The target is a DUF2190 family protein from a Nitrososphaerales archaeon.

Target sequence: MKLQLVDKWPGGSGIIHDFGGSAIASIFKAASRISKNLFVKLVADGPPPQVQQATSVDYGVIGVALSDAEEGSMVPVAIAGIVKVEAGGTIAAGEAVCSDDSGRAVALPDQEVNEGGTRTYTIYYAKRAGIALQSAVEGDQILILLR

Starting minibinder sequence: NNFDYLDLSEEEKKIVKEAFIDAAKEIAKEKGLSEKEIEKKVEEYRKSLRNIINQADSYREAVVLGLLVMMLILGVSEEEAQDKFQEKLKELQQ

In silico complex, binder last:
């Protein structure tokens, strides 16, 4: 079979419609080894900005890695839209998700820590990496809406 | 159009990788980089490209992500990167 030429896509670098959804991707530098379909966080400015796999303590998940990358290599990251991510546990469709210690999606806890109001809620939202669009068990790859 | 949903065979992955590498080399030469500079940039590109192409969920994903990295490493526009890639892809499939 002969590979056909790529049609030009509308307007934006990194728009991808290939995995059951659509996402905007940008290129980052891997500050450490990263595996595909895991959450990443920003760790240094650029150019290009540097990322590494997120952990459960991270508030600033920036997106999901679209390929494996070794330390120092370029890595494409989905930063907006709908993207596949590996589940680290049981998730119901519609649940908010955050990162576990390996960068996998897990359900964001329902409980709020009431430590004087607004600061407690701000901490909670900072950990939210997205909303699950599918139910999952550990090891599944599922679509999430990055938000 | 089967392009958007095509799972790449191992042979097709090799063709796509070679087209990208050939395009990057030619663009780097056109920009006046020395052979040593070309080798360095192409090796950097090859490391990222290998993972991108081997792990892509579709041909479109492979191409879009391959073009993004080329644009960054070589400092070229989307149009220039895409045009050169398509030229080399045609050559490899003749």
């Amino acid at each position: 079979m002969k590979l056909q030429l790529v049609d030009k896509w509308p307007g934006g670098s990194g728009i991808i419609h290939d995995f059951g959804g659509s996402a905007i991707a940008s290129i980052f530098k891997a500050a450490s080894r990263i595996s595909k379909n895991l959450f990443v966080k920003l760790v240094a400015d650029g150019p290009p900005p540097q990322v590494q796999q997120a952990t459960s303590v991270d508030y600033g998940v920036i997106g999901v890695a679209l390929s494996d990358a070794e330390e120092g290599s370029m890595v494409p990251v989905a930063i907006a839209g709908i993207v596949k991510v590996e589940a680290g546990g049981t998730i119901a469709a519609g649940e908010a998700v955050c990162s576990d210690d390996s960068g996998r999606a897990v359900a964001l806890p329902d409980q709020e820590v009431n430590e004087g109001g607004t600061r407690t809620y701000t901490i909670y939202y900072a950990k939210r990496a997205g909303i699950a669009l599918q139910s999952a068990v550990e090891g599944d790859q599922i679509l999430i809406l990055l938000r | 159009n089967n392009f958007d949903y095509l799972d790449l065979s191992e042979e097709e992955k090799k063709i796509v990788k070679e087209a990208f590498i050939d395009a990057a080399k030619e663009i780097a030469k056109e920009k006046g980089l020395s052979e040593k500079e070309i080798e360095k940039k192409v090796e950097e590109y090859r490391k990222s490209l290998r993972n991108i192409i081997n792990q892509a969920d579709s041909y479109r994903e492979a191409v879009v992500l391959g073009l993004l990295v080329m644009m960054l490493i070589l400092g070229v526009s989307e149009e220039e990167a895409q045009d050169k890639f398509q030229e080399k892809l045609k050559e490899l499939q003749q």

Every structure and outcome described here is a computed prediction, not an experimental measurement.

## Variant 1

After Asn1Gln, Met71Leu and Gln86Tyr, the binder is predicted to bind more loosely, so the starting design remains the running best. In helix 4, Tyr86 still rests on target Leu5 but lacks the glutamine's hydrogen bond to the backbone of target Val6. Binder positions 1 and 71 lose only faint contacts, though any of the changes could contribute.

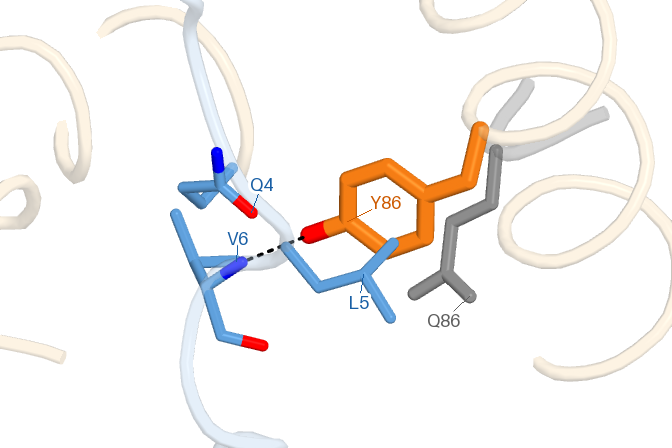
Gln86Tyr near target Gln4, Leu5 and Val6, with the old side chain gray, the new one orange and target residues blue. Only one of the repeated predictions is pictured each time, with dashes for its possible hydrogen bonds; the text goes by what most predictions agree on, which may be fewer bonds.

## Variant 2

The predicted outcome for Phe3Tyr, Asp57Ser and Phe85Tyr, against the running best, is a loss. In the loop before helix 3, Ser57 trades the aspartate's salt bridges with target Lys36 and Lys84 for a hydrogen bond to target Asp18. Both new tyrosines also lose contact with target Val6, so the missing charge is only one possible cause.

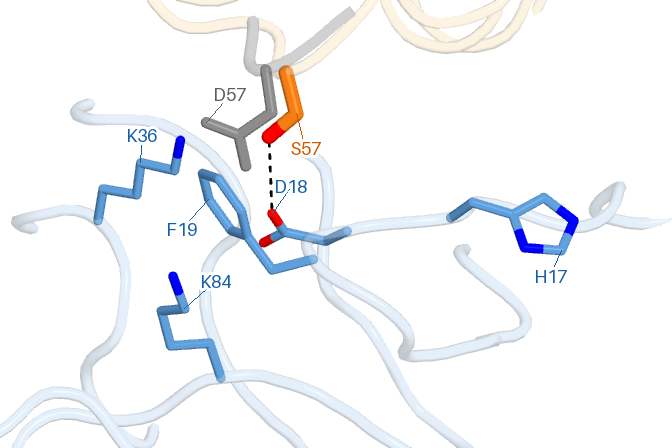
Asp57Ser near target Asp18, Lys36 and Lys84.

## Variant 3

Given Glu61Ser, the variant is expected to surpass the running best, and it takes that place. In helix 3, Glu61 forms a salt bridge with target Lys36 but lies close to the negative target Asp18. The small, neutral serine hydrogen-bonds to that aspartate instead. Turning repulsion into a hydrogen bond appears to outweigh losing the salt bridge.

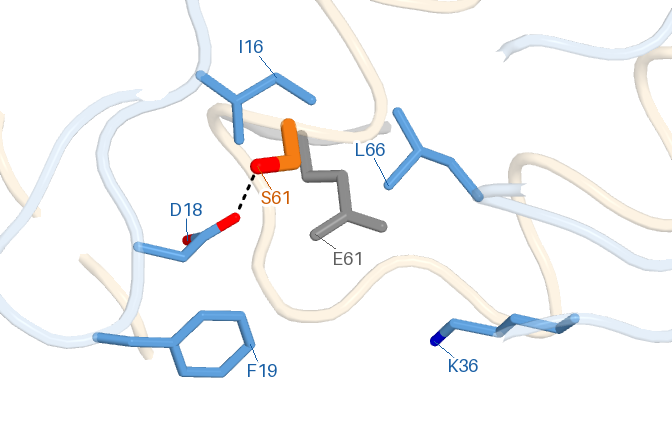
Glu61Ser near target Ile16, Asp18 and Lys36.

## Variant 4

The modelled grip of the Glu44Asp, Leu68Phe variant is far looser than before. Leu68, in helix 3, fits against target Gly14, Ala25 and Ile27; phenylalanine leaves Ala25 and reaches Ser13. The rigid ring may fit this patch poorly, although binder position 44 also loses a glancing contact with target Met74.

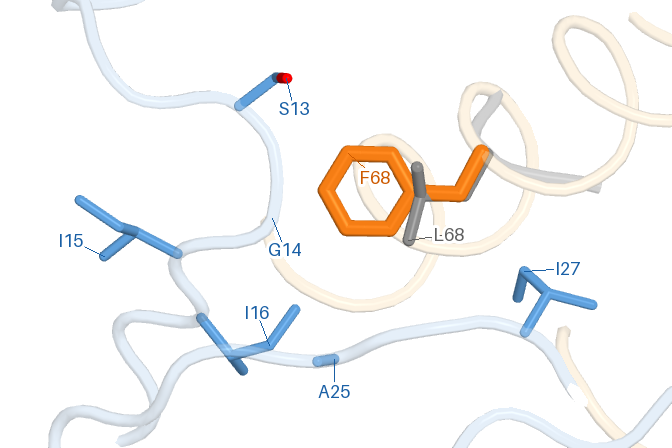
Leu68Phe near target Ser13, Gly14, Ala25 and Ile27.

## Variant 5

If Tyr5Asn and Glu78Lys go ahead, the running best is predicted to be matched, so it stays. Asn5 gives up the tyrosine's packing and backbone hydrogen bond at target His17. In helix 4, Lys78 lies against target Trp9, whereas the glutamate meets Ser13. Either the lost contacts matter little or the new ones compensate.

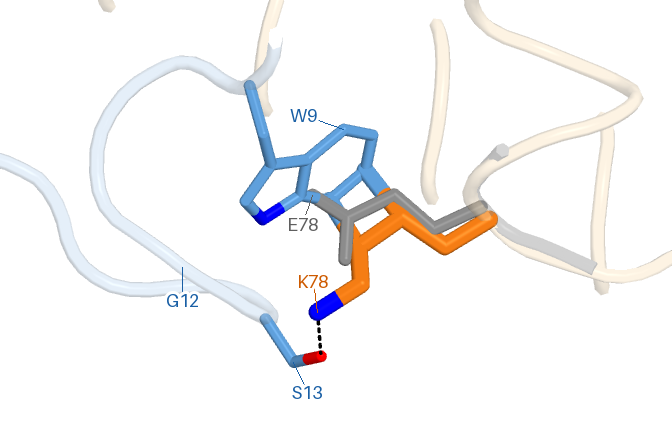
Glu78Lys near target Trp9 and Ser13.

## Variant 6

After Tyr5Asn, Gln55Asp and Leu72Glu, the binder is predicted to bind tighter, and all three changes are carried forward. In helix 2, Asp55 keeps the hydrogen bonds involving backbone atoms at target Lys36 and Asp68 and now nestles against Lys36 and Ser67, despite lying near Asp68's like charge. In helix 3, Glu72 retains the leucine's contacts with target Ile27 and Pro48 and adds Met74, perhaps through its methylene groups. Asn5 again leaves target His17. No change can be credited alone.

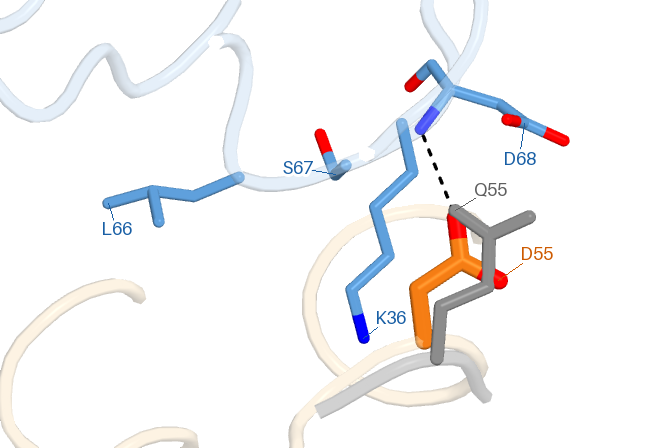
Gln55Asp near target Lys36, Ser67 and Asp68.

## Variant 7

For Ser48Gln, Asn51Gln and Asp57Pro, the computed outcome is a large loss, and the binder cannot be placed reliably on the target. In the running best, Ser48 and Asn51 of helix 2 hydrogen-bond to the backbones of target Met74 and Asp68, while Asp57 pairs with target Lys36 and Lys84. Longer side chains could spoil those bonds, and proline removes a charge and constrains the loop, but the cause remains uncertain.

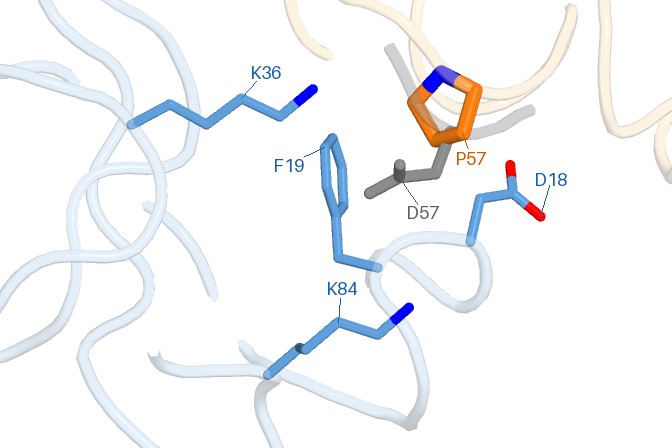
Asp57Pro near target Asp18, Lys36 and Lys84.

## Variant 8

Given Tyr45Gln, the variant is expected to equal the running best, which is retained. Tyr45, in helix 2, has no lasting contact with the target, and glutamine only grazes target Met74. The position appears peripheral to recognition.

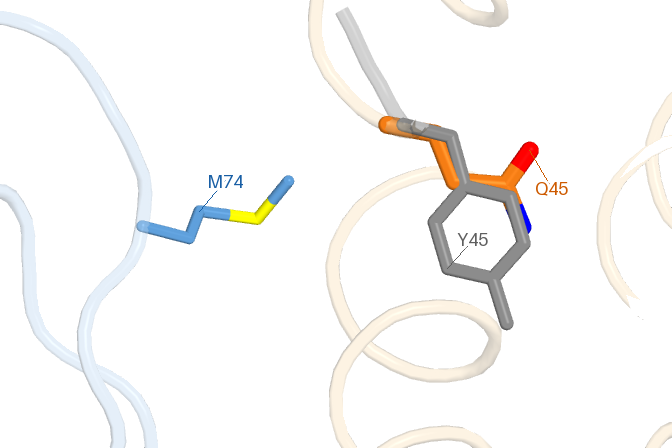
Tyr45Gln near target Met74.

## Variant 9

The Phe3Tyr, Lys14Glu variant's predicted grip is no tighter or looser than before, and neither change is kept. Near the binder's N-terminus, Tyr3 holds on to target Val6 but loses Trp9, which binder Arg60 now contacts. Position 14, in helix 1, stays clear of the target, which may explain why reversing its charge is tolerated.

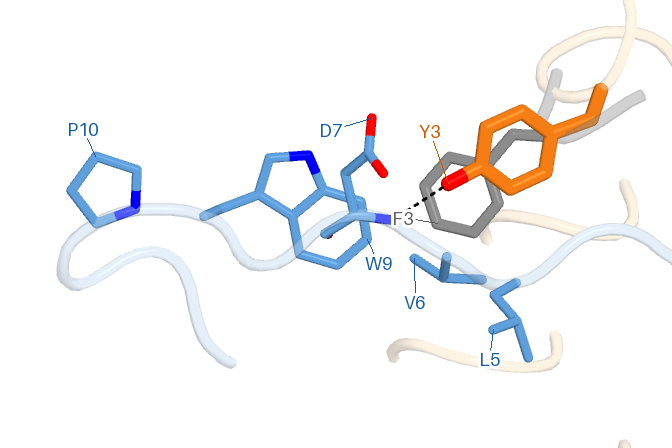
Phe3Tyr near target Val6 and Trp9.

## Variant 10

If Asn2His, Glu72Tyr and Gln82Asn go ahead, the running best is expected to remain the better binder. Tyr72 meets the same target residues as the glutamate: Ile27, Pro48 and Met74. His2, however, loses target Gln4, and the shorter Asn82 in helix 4 withdraws from target Trp9. Reduced packing along the target's N-terminal segment may be responsible.

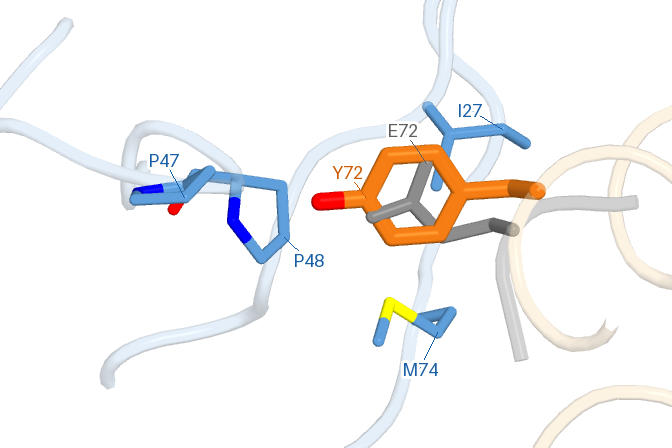
Glu72Tyr near target Ile27, Pro48 and Met74.

## Variant 11

After Glu11Tyr, the binder is predicted to bind as before, and the running best stands. In helix 1, the glutamate leans on target Met1, while the tyrosine finds no stable partner. This contact with the tip of the target chain seems dispensable.

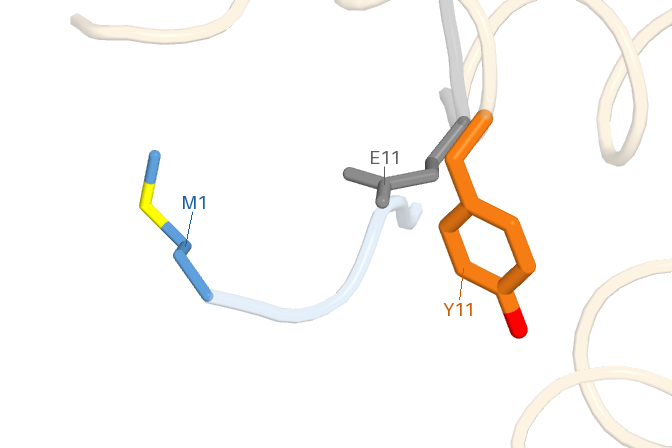
Glu11Tyr near target Met1.

## Variant 12

The predicted outcome for Asp57Trp, relative to the running best, is a large loss. Tryptophan lies against target Asp18 and Lys84 but cannot form the aspartate's salt bridges with Lys36 and Lys84, and it loses Phe19. Binder Asp55 pairs with target Lys36 instead, surrendering its backbone hydrogen bond. Removing the repulsion with target Asp18 apparently does not repay these losses.

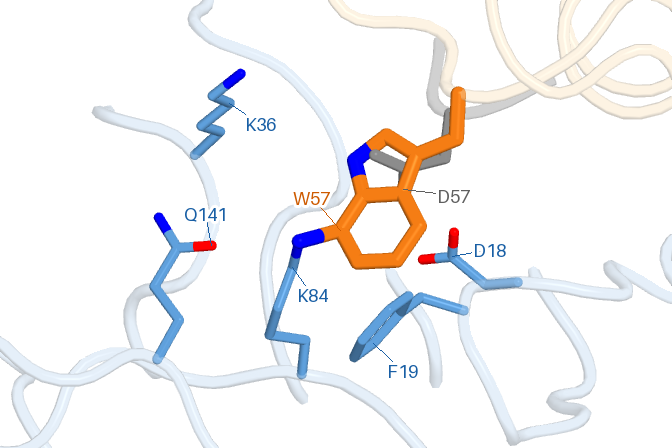
Asp57Trp near target Asp18, Phe19, Lys36 and Lys84.

## Variant 13

Given Glu12Asp and Asp55Ala, the variant is expected to fall far short of the running best. Ala55 settles against target Leu66 and Pro76, without the hydrogen bonds to Lys36 and Asp68. Binder Asn51 also loses its bond to the backbone of target Asp68, suggesting a disturbed polar network. In helix 1, Asp12 keeps target Leu3 but loses Met1, which may add to the cost.

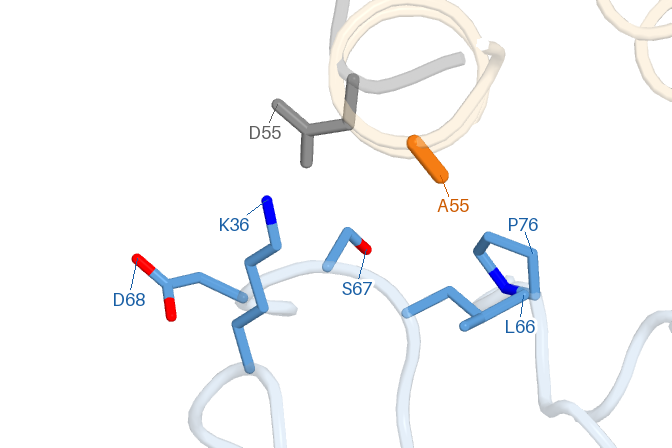
Asp55Ala near target Lys36, Leu66, Asp68 and Pro76.

## Variant 14

The Ile52Val, Arg60Lys variant's modelled grip is tighter than before, and it becomes the running best. In helix 2, the smaller Val52 preserves the contact with target Pro76. In helix 3, Lys60 lies on target Trp9, whereas the arginine meets His17, and neighbouring binder Tyr59 gains target Val6. A lysine chain suits an aromatic ring, but its contribution cannot be separated from the valine's.

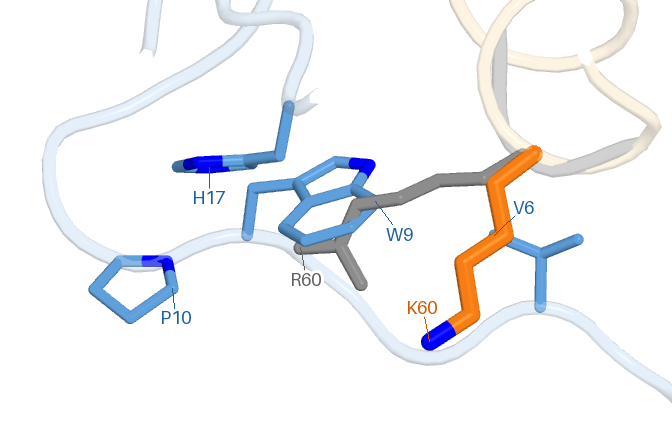
Arg60Lys near target Trp9 and His17.

## Variant 15

If Asp55Gln and Lys60Arg go ahead, the running best is predicted to be by far the better binder; the variant has no dependable bound arrangement. The changes replace the aspartate seated by target Lys36 and Ser67 and the lysine on target Trp9. Both restore starting residues, so their effect probably depends on the surrounding sequence; no contacts are available to explain it.

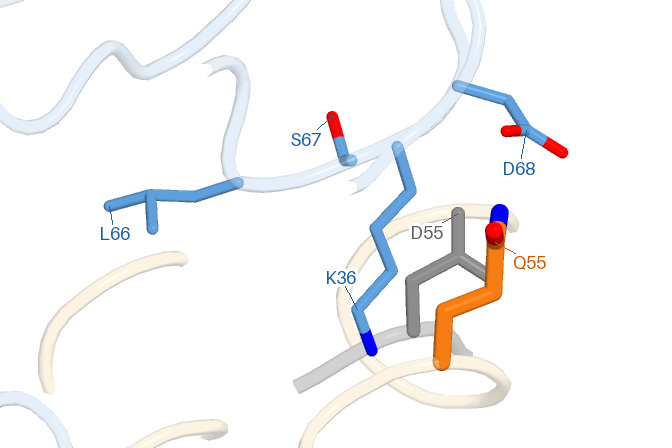
Asp55Gln near target Lys36, Ser67 and Asp68.

## Variant 16

After Asp57Leu, the binder is expected to bind much more loosely. Leucine keeps the packing against target Asp18 and Phe19 but forfeits the salt bridge with Lys36, and binder Asp55 again swaps its backbone hydrogen bond for that pairing. Because even a modest hydrophobic side chain fares poorly, the missing carboxylate is a likelier explanation than bulk alone.

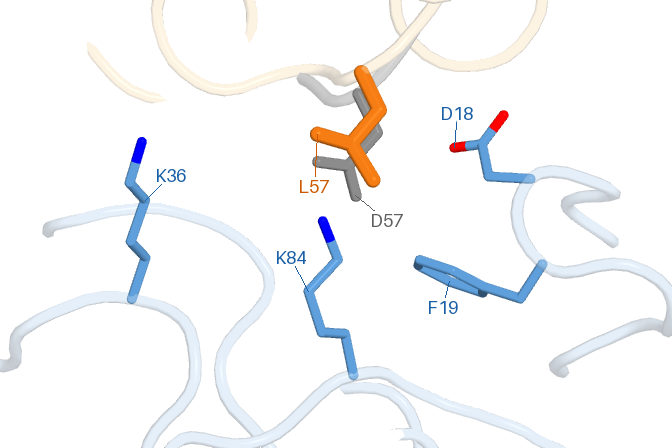
Asp57Leu near target Asp18, Phe19 and Lys36.

## Variant 17

For Glu44Leu and Asp55Glu, the computed outcome against the running best is a large loss. Glu55 preserves the charge and the hydrogen bonds to target Lys36 and Asp68, but presses against the negative Asp68 instead of Ser67. The extra methylene may worsen that repulsion. Leu44, in helix 2, only skims target Gly72, Ser73 and Met74, yet its role cannot be excluded.

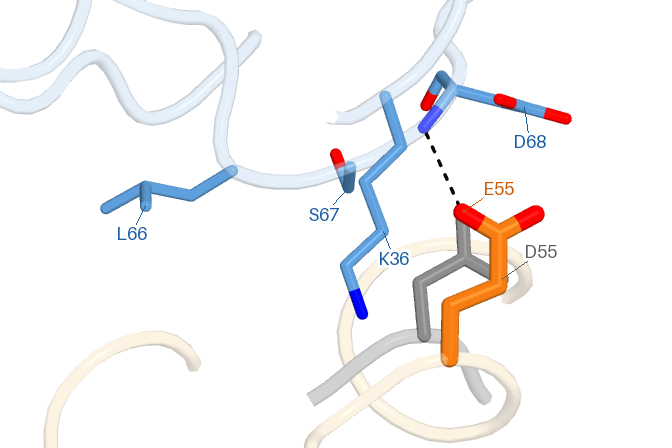
Asp55Glu near target Lys36, Ser67 and Asp68.

## The resulting design

Variant 14 is the best overall, carrying Tyr5Asn, Ile52Val, Gln55Asp, Arg60Lys, Glu61Ser and Leu72Glu. It is predicted to bind far better than the starting design, through a confidently modelled interface.

Final sequence: NNFDNLDLSEEEKKIVKEAFIDAAKEIAKEKGLSEKEIEKKVEEYRKSLRNVINDADSYKSAVVLGLLVMMEILGVSEEEAQDKFQEKLKELQQ

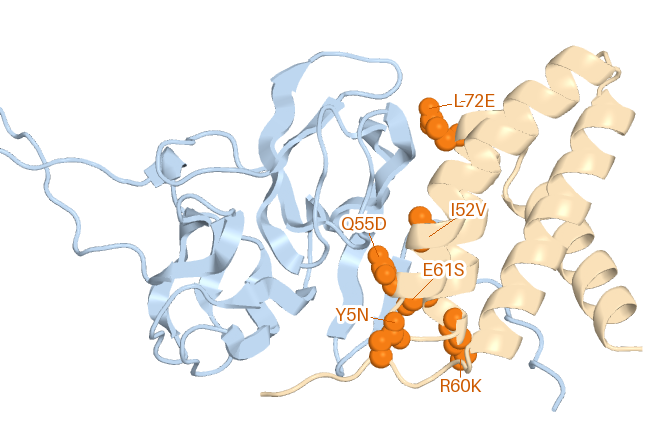
The final complex, with the target pale blue, the binder pale orange and side chains that differ from the start as orange spheres.

## What the target wants

The predictions favor short polar side chains around target Asp18, Lys36 and Asp68. The clearest evidence supports binder Asp57, paired with target Lys36, and Ser61, hydrogen-bonded to target Asp18. Aspartate is also favored at binder position 55, although it is never changed alone. Binder Ser48 and Asn51 extend this polar edge by bonding to the target backbone.

Alongside it, the favored design presents aliphatic side chains: Val52, Val64, Leu65 and Leu68 cover target Trp9, Ile16, Ala25, Ile27, Leu66 and Pro76. Binder Lys60 lies on target Trp9, and Glu72 on target Ile27, Pro48 and Met74. Binder Tyr59, Gln82, Gln86, Leu89 and Gln93 hold the target's N-terminal segment through packing and hydrogen bonds to its backbone. Binder positions 11, 14 and 45 appear tolerant.

The predictions argue against glutamate at binder position 61 and hydrophobic replacements for Asp57. More tentatively, since those changes come in combinations, they disfavor an aromatic ring at 68, longer side chains at 48 and 51, and either lengthening or trimming Asp55.